The binder covers a patch on a MaoC family dehydratase from a Cyclobacteriaceae bacterium, where a helix lies beside the edge of a β-sheet. The surface mixes hydrophobic side chains, charges and exposed backbone. The binder is a nanobody of 126 residues, numbered sequentially along its chain (as is the target) rather than by an antibody scheme.

Target: MVSSFAKEAGDMNPLHHDEDIASKSVYKQLIASGPHTTSLLMGAVATRFSEMGPMVGLEFSFRFRKAISASEQIKIELLVVNVTEHARLGGYLVDLRGRIQKEDGTTALGAKGLILLRNN

Starting nanobody: EVQLVESGGGLVQAGDSLRLSCTASGRTFGIFAMAWFRQAPGKEREFVSVIYWLTGRTDYADSVRGRFSISADSAKNTVYLQMNSLKPEDTAVYYCAVELRATLRVTGGGERNYHWGQGTQVTVSS

Backbone model:
Amino acid sequence: MVSSFAKEAGDMNPLHHDEDIASKSVYKQLIASGPHTTSLLMGAVATRFSEMGPMVGLEFSFRFRKAISASEQIKIELLVVNVTEHARLGGYLVDLRGRIQKEDGTTALGAKGLILLRNN
Amino acid sequence: EVQLVESGGGLVQAGDSLRLSCTASGRTFGIFAMAWFRQAPGKEREFVSVIYWLTGRTDYADSVRGRFSISADSAKNTVYLQMNSLKPEDTAVYYCAVELRATLRVTGGGERNYHWGQGTQVTVSS
């Protein structure tokens, strides 16, 4: 999944595709690409907030802290830090934070996001 | 810490109605959703209904859709479950759950970071 995602995103960095090169790297195995990990987090936002109503993402920023190996399980955690009613659009501007947490509990990816969530 | 107190369970006959309530107290600032789950003897806990605090949107498990209705009084941090046309199959311990804005969790399996009540028994005799 790591390799196929990177290929579809046009990321042919050998660290995502070539097990021999990856095993000899400092990471010792294949790692997930940046487009892959950011898409996982943004997908989690869409999945959770679309449960409440129609939503669109407006802005996201990411900070890459650590590599994520192809084989490890991750946790995605989201935090709503502010909600502002947008009366003209009939919805809410939701300011959020996100992170991808490695198996050992450390943060691999940090995120800030702004979404528009509508009532219907 | 958040605390959830359920009430309204009991023993009723098939076809009867019950209304469950659950009040969240403590550090409840920033509720994302409140939900009801149930667990019958020998079965896994299953989703029943959810209400999203910000939009008021609701959802139901197929097995209860049309018979159960979830509502909220957000001023009181209270969620209700109106259970109509009860069947023996609805016999279970009903758990209130809350998901806070500060601790949303999504894993590859869709795991949620719920805080749980102690549960209230609903028994529907035929």

Every structure and binding effect here is a computer prediction, not a measurement. Each design is made from the best so far, called the working design, and is compared with it. Changed residues always belong to the nanobody, and the residues they touch belong to the target unless stated otherwise.

What does F32->W do in CDR1, where phenylalanine rests against target R48, F49 and M52?

Result: The change is predicted to be harmless, with no real gain, and is not kept. Tryptophan holds on to F49 and M52 and trades R48 for V80, so the larger ring seems to fit without adding much.

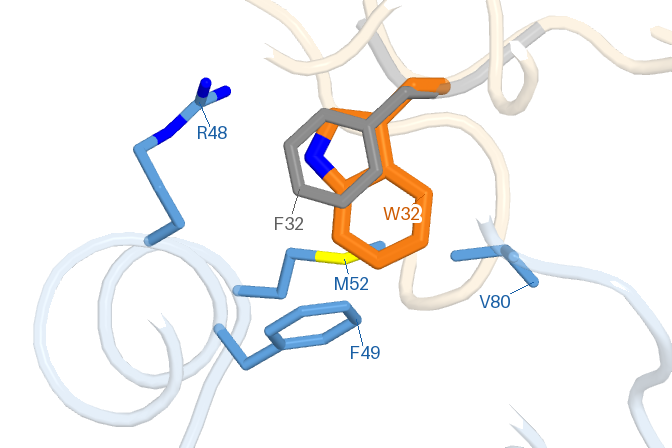
F32->W is shown near target R48, F49, M52 and V80, with the old side chain gray, the new one orange and target residues blue. These views use one predicted model apiece and draw its polar contacts as dashes; the text goes by what most predictions agree on, which may be fewer bonds.

How does V106->Y fare in CDR3? The valine touches A44 and R48 on the target helix, while its backbone hydrogen-bonds to that of I76.

Result: Predicted affinity rises, and this becomes the working design. Tyrosine preserves those contacts and also reaches T47. Its broad ring probably covers more of the helix than valine can.

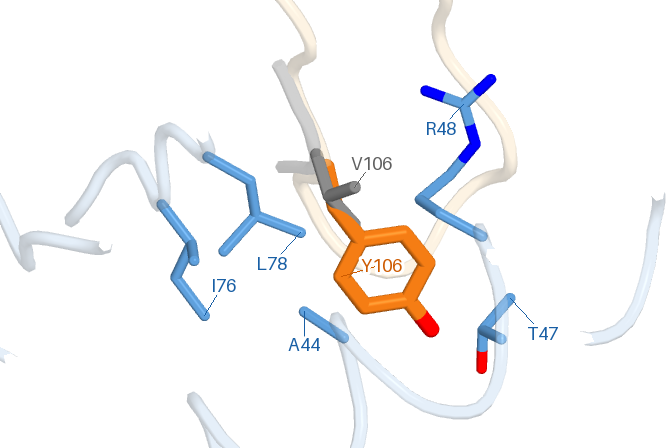
V106->Y is shown with target A44, T47, R48 and I76.

What happens with A102->D + Y106->I? In CDR3, A102 only grazes L78 and L79, whereas Y106 lies against A44, T47 and R48.

Result: The design is inferior by the score and is dropped. D102 now touches L79, but I106 misses T47, and the nanobody's R105 loses its backbone hydrogen bond to R48. Reduced helix coverage is a plausible cause, though the two changes are not separated.

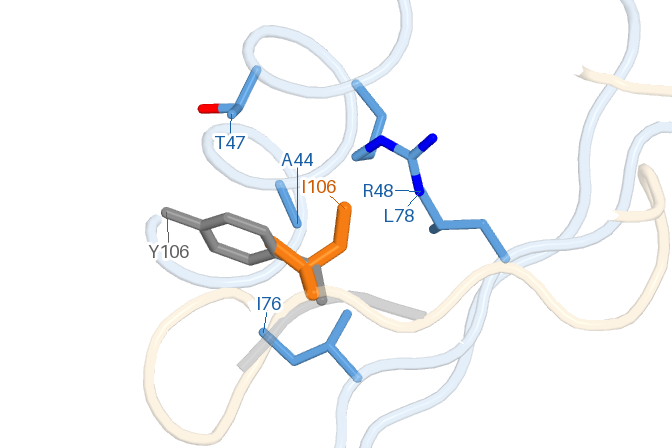
Y106->I is shown with target A44, T47, R48 and I76.

What about T55->M + R57->T in CDR2? T55 touches M52 and L117 and hydrogen-bonds to the M52 backbone. R57 lies against M52 and bonds to the S50 backbone.

Result: Predicted affinity is about level, so the working design stays. Methionine reaches Y92, L117 and N119, T57 takes over the bond to the M52 backbone, and the nanobody's L54 loses touch with M52. Gains and losses may cancel.

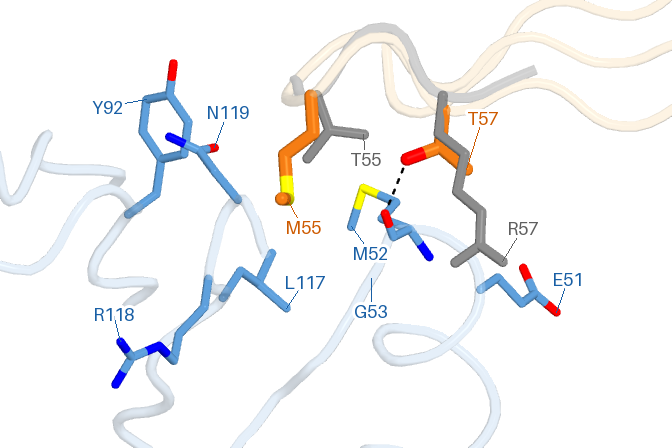
T55->M + R57->T is shown with target M52, Y92, L117 and N119.

How does A102->D + R105->I compare? A102 makes only glancing contact. R105, in CDR3, bonds to R48 through its backbone but puts a positive charge near K75.

Result: This design is far superior by the score, and both changes are carried forward. I105 keeps the backbone bond and settles against K75, while the nanobody's Y106 gains side-chain contact with I76. D102 hardly meets the target. Replacing charge repulsion with nonpolar contact along the lysine is a likely explanation, but neither change is tested alone.

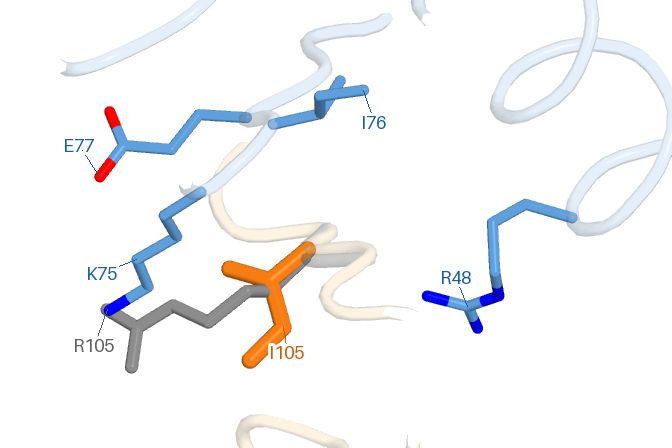
R105->I is shown with target R48, K75, I76 and E77.

What follows from Y52->R, at a CDR2 tyrosine that lies against target E51 and M52?

Result: Predicted affinity falls sharply, and the change is rejected. The complex cannot be modelled reliably, so there are no new contacts to read. Although arginine could in principle pair with E51, this spot seems to prefer the flat ring.

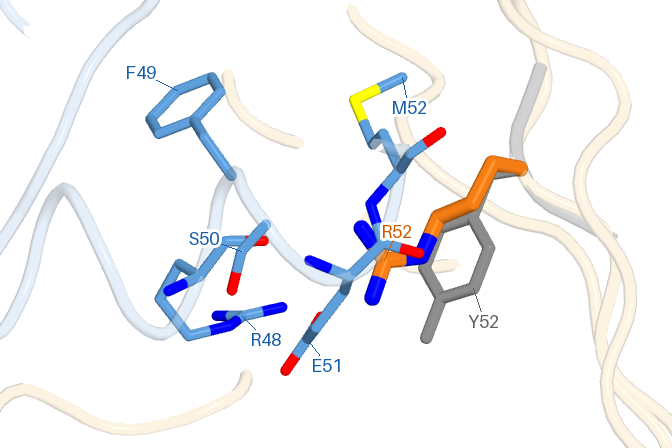
Y52->R is overlaid on the earlier pose, beside target R48, E51 and M52.

And what of Y52->R + T103->R, which also replaces a CDR3 threonine that just brushes L78?

Result: The pair is predicted to be very harmful and is discarded. Again no trustworthy binding position emerges. Since Y52->R does this alone, little can be learned about position 103.

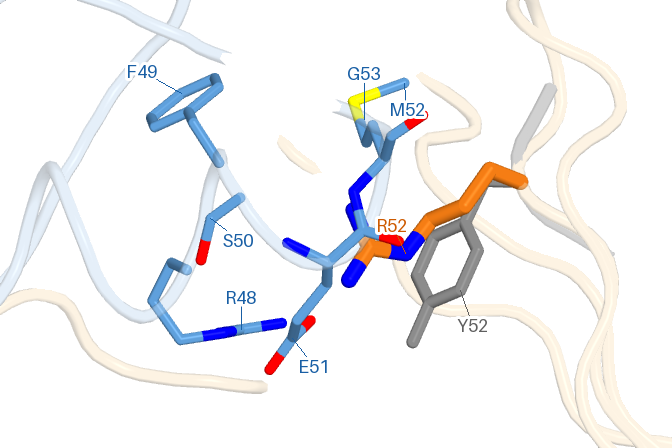
Y52->R is overlaid on the earlier pose, with target E51, M52 and G53 among the residues drawn.

What is the effect of F32->L + Y106->F? F32 now touches F49 and M52, and Y106 touches A44, T47, R48 and I76.

Result: The design is much inferior by the score and is set aside. L32 loses F49, and the nanobody's L54 loses M52. F106 keeps R48 and I76 and meets L78, but leaves A44 and T47. Either the missing ring at 32 or the missing hydroxyl at 106 could be responsible.

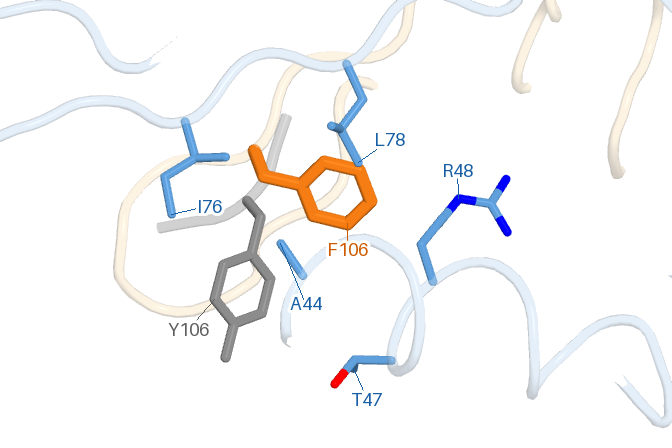
Y106->F is shown with target A44, T47, R48, I76 and L78.

Where does I105->L + R112->V lead? I105 rests on K75. R112, in CDR3, lies against the like-charged R48 and forms a salt bridge with E51.

Result: Predicted affinity falls steeply, and neither change is kept. The model gives no dependable arrangement for the complex. Valine cannot form the E51 salt bridge, which may be the larger loss, but leucine's different branching could matter too.

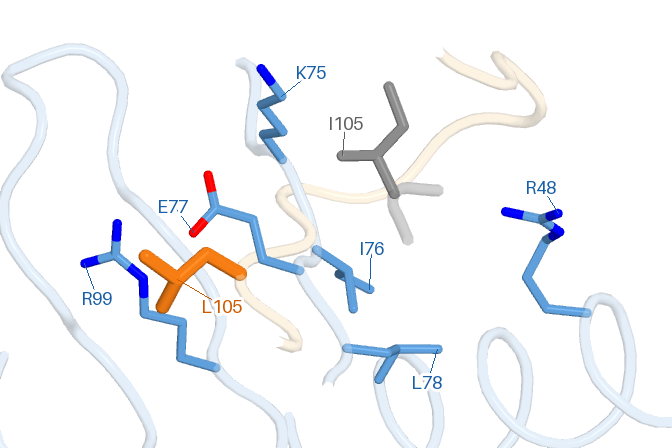
I105->L is overlaid on the earlier pose, near target R48, K75, I76 and E77.

How does T55->I + R57->H perform? Both original residues touch M52 and hydrogen-bond to the target backbone, and T55 also meets L117.

Result: Together they are predicted to be strongly harmful, so the working design stands. I55 touches M52 and Y92 but not L117, and H57 touches only M52. Both hydrogen bonds disappear, apparently with too little new packing to compensate.

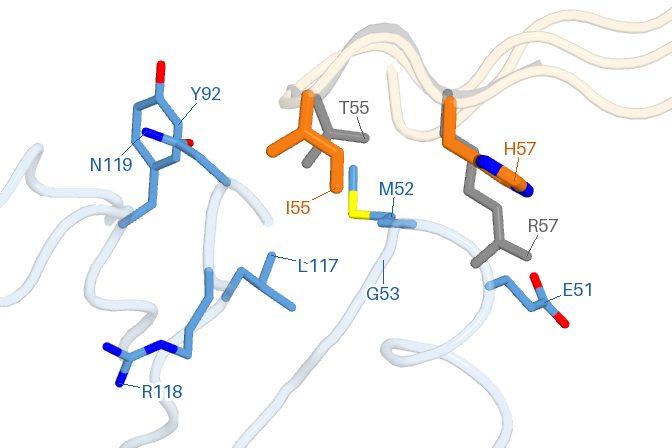
T55->I + R57->H is shown with target M52, Y92 and L117.

What comes of F32->I + E99->N? F32 covers F49 and M52, while E99 in CDR3 forms a salt bridge with R48 and sits near the like-charged E51.

Result: By the score this design is far inferior, and it is dropped. Its placement on the target is too uncertain to describe. It removes both an aromatic ring and the charge that pairs with R48, and either might explain the decline.

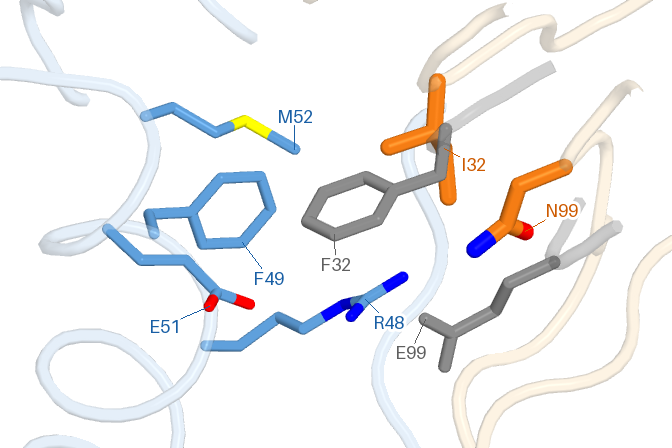
F32->I + E99->N is overlaid on the earlier pose, with target R48, F49, E51 and M52.

What does Y106->K do on its own, replacing the ring that spans A44, T47, R48 and I76?

Result: There is a large fall in predicted affinity, and tyrosine stays. Lysine scarcely reaches R48. Elsewhere CDR3 picks up other contacts but loses its backbone bonds to I76, L78 and V80. A flexible positive side chain near R48 probably cannot hold the loop against the strand as the ring does.

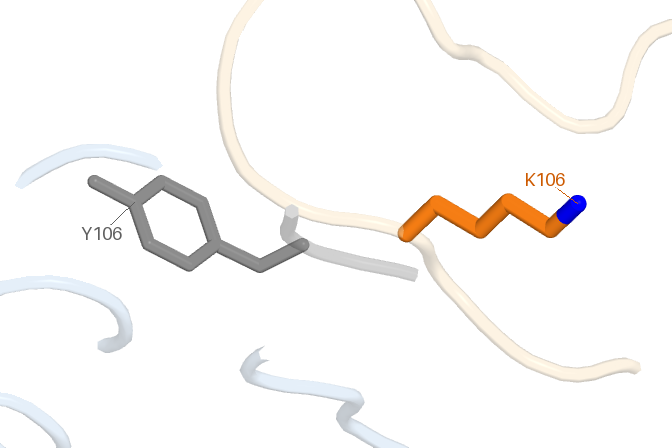
Y106->K is shown with the old binder overlaid on the new pose, and no target residue is near enough to be drawn.

How about D102->G + Y106->V, which alters the aspartate skimming L78 and L79 and returns the tyrosine on the helix to valine?

Result: The combination is predicted to be very harmful and is not adopted. G102 only skims L79. V106 keeps its backbone bond but loses side-chain contact with T47 and I76, and the nanobody's I105 no longer bonds to R48. This fits a need for tyrosine's reach, though glycine may also loosen the loop.

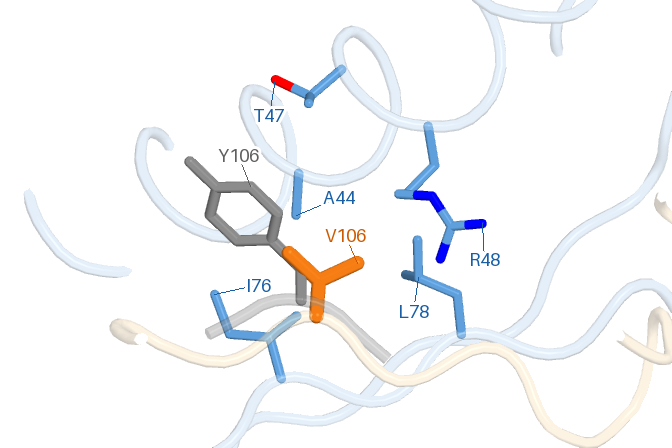
Y106->V is shown with target A44, T47, R48 and I76.

What happens when D102->Y + Y106->E swaps the places of an acid and a ring? D102 hardly touches the target, while Y106 meets both helix and strand.

Result: Predicted affinity falls a long way, and the design is rejected. The nanobody shifts, so that Y102 meets R48 and L78 and E106 moves to L40 and I74. Its L54 loses M52 and Y92, and its R101 loses the bond to V80. A ring at 102 apparently does not substitute for one at 106.

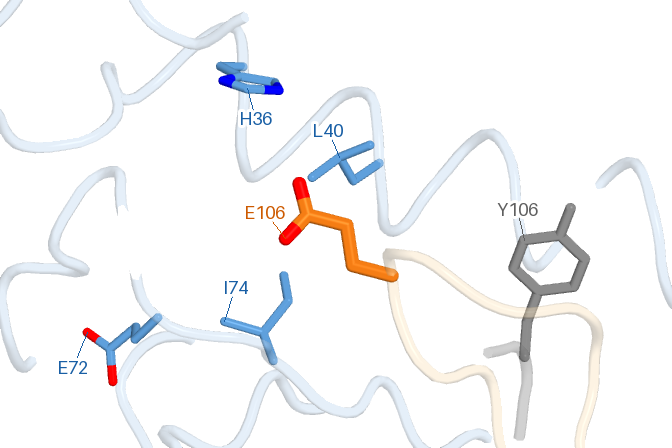
Y106->E is shown near target L40 and I74, with the old binder overlaid on the new pose.

How does I105->R + Y106->V fare, restoring the starting residues in place of the isoleucine on K75 and the tyrosine on the helix?

Result: It is greatly inferior by the score and is discarded. R105 forms a salt bridge with E77 but again sits near K75, and its backbone bond to R48 is absent. V106 covers only A44 and R48. With D102 still present, the aspartate alone seems unable to sustain the earlier gain.

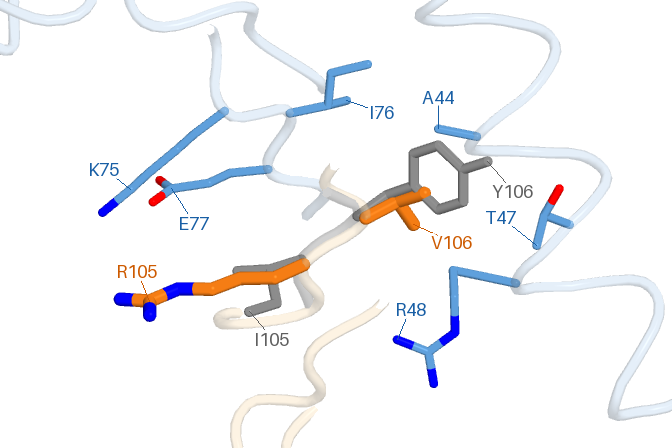
I105->R + Y106->V is shown with target T47, R48, K75 and E77.

What does L54->I + T55->Y bring to CDR2? L54 touches M52, V83 and Y92, and T55 touches M52 and L117.

Result: The pair is predicted to be highly harmful and is left behind. I54 has the same partners as leucine, and Y55 keeps threonine's contacts, including the hydrogen bond, while adding Y92. The contacts do not explain this outcome.

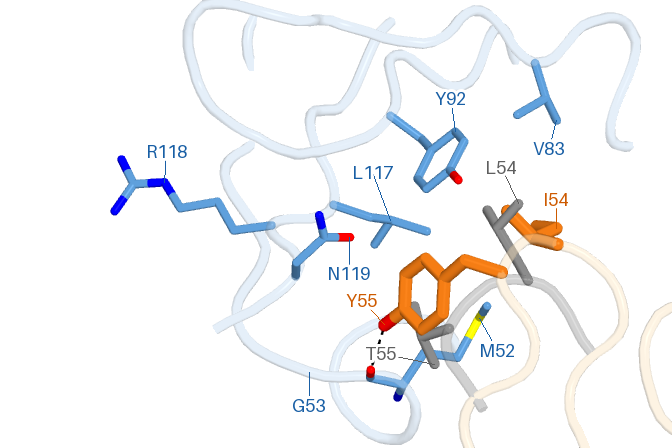
L54->I + T55->Y is shown with target M52, V83, Y92 and L117.

What about I105->E, which puts an acid where isoleucine lies along K75?

Result: Predicted affinity falls markedly, so isoleucine remains. Glutamate keeps the existing contacts and forms a salt bridge with K75, but comes close to E77. With opposite charges side by side on the target, either charge at 105 meets a repelling neighbour, which may be why a neutral residue does better.

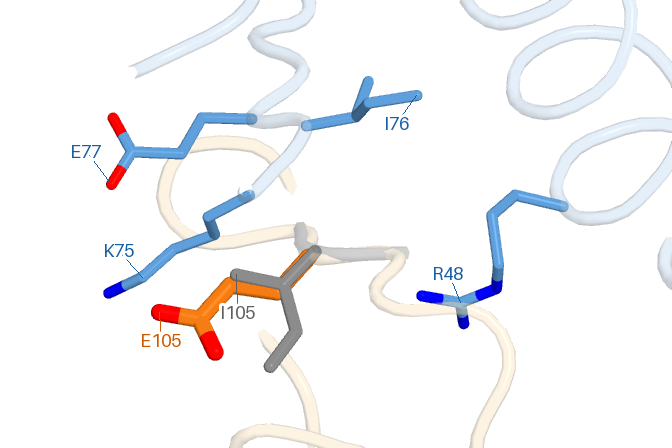
I105->E is shown with target R48, K75 and E77.

What is the effect of F29->G + T55->L? F29 in CDR1 has no steady target contact, while T55 touches M52 and L117 and bonds to the M52 backbone.

Result: The pair is predicted to be helpful and becomes the working design. G29 also makes no steady contact. L55 gives up M52 and the hydrogen bond but nestles against G53, Y92, L117 and R118. That packing may outweigh the lost bond, although an indirect effect of glycine cannot be excluded.

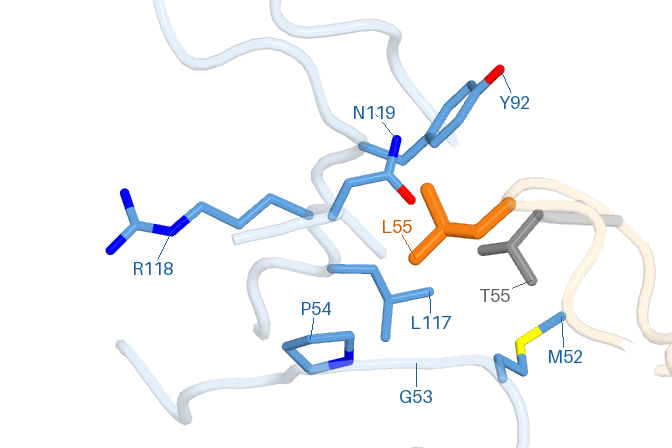
T55->L is shown with target M52, G53, Y92, L117 and R118.

The best design overall carries F29->G + T55->L + A102->D + R105->I + V106->Y. It is far superior to the start by the score, and its interface is modelled with confidence.

Final nanobody: EVQLVESGGGLVQAGDSLRLSCTASGRTGGIFAMAWFRQAPGKEREFVSVIYWLLGRTDYADSVRGRFSISADSAKNTVYLQMNSLKPEDTAVYYCAVELRDTLIYTGGGERNYHWGQGTQVTVSS

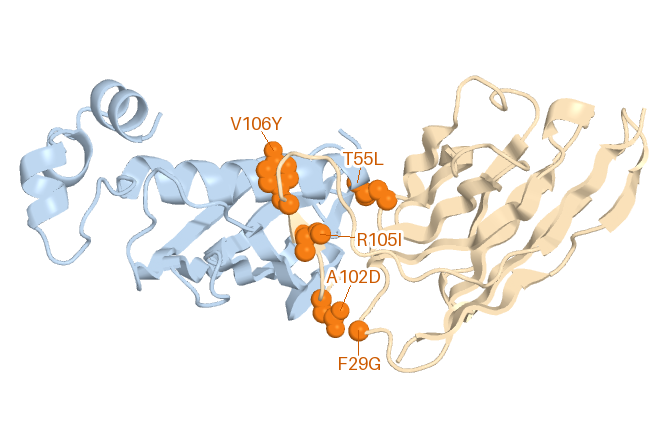
The final complex is shown with the target pale blue, the nanobody pale orange and the side chains that differ from the start as orange spheres.

For this target, the predictions favor a CDR3 that runs along the exposed strand, with nanobody positions 101, 104 and 106 bonding backbone to backbone with target V80, L78 and I76. They favor tyrosine at 106 to span helix and strand, and nonpolar isoleucine at 105 beside the target's K75 and E77. The nanobody's E99 and R112 supply opposite charges for target R48 and E51, though neither is tested alone.

Around target F49 and M52, the predictions favor aromatic rings at nanobody positions 32 and 52. Leucines at 54 and 55 suit the patch around target Y92, with the nanobody's R57 bonding to nearby backbone. The clearest things to avoid are arginine at 52, glutamate at 105 and lysine at 106. Aliphatic residues at 32, and isoleucine or tyrosine at 55, appear only in paired changes with much lower predicted affinity, so they call for caution.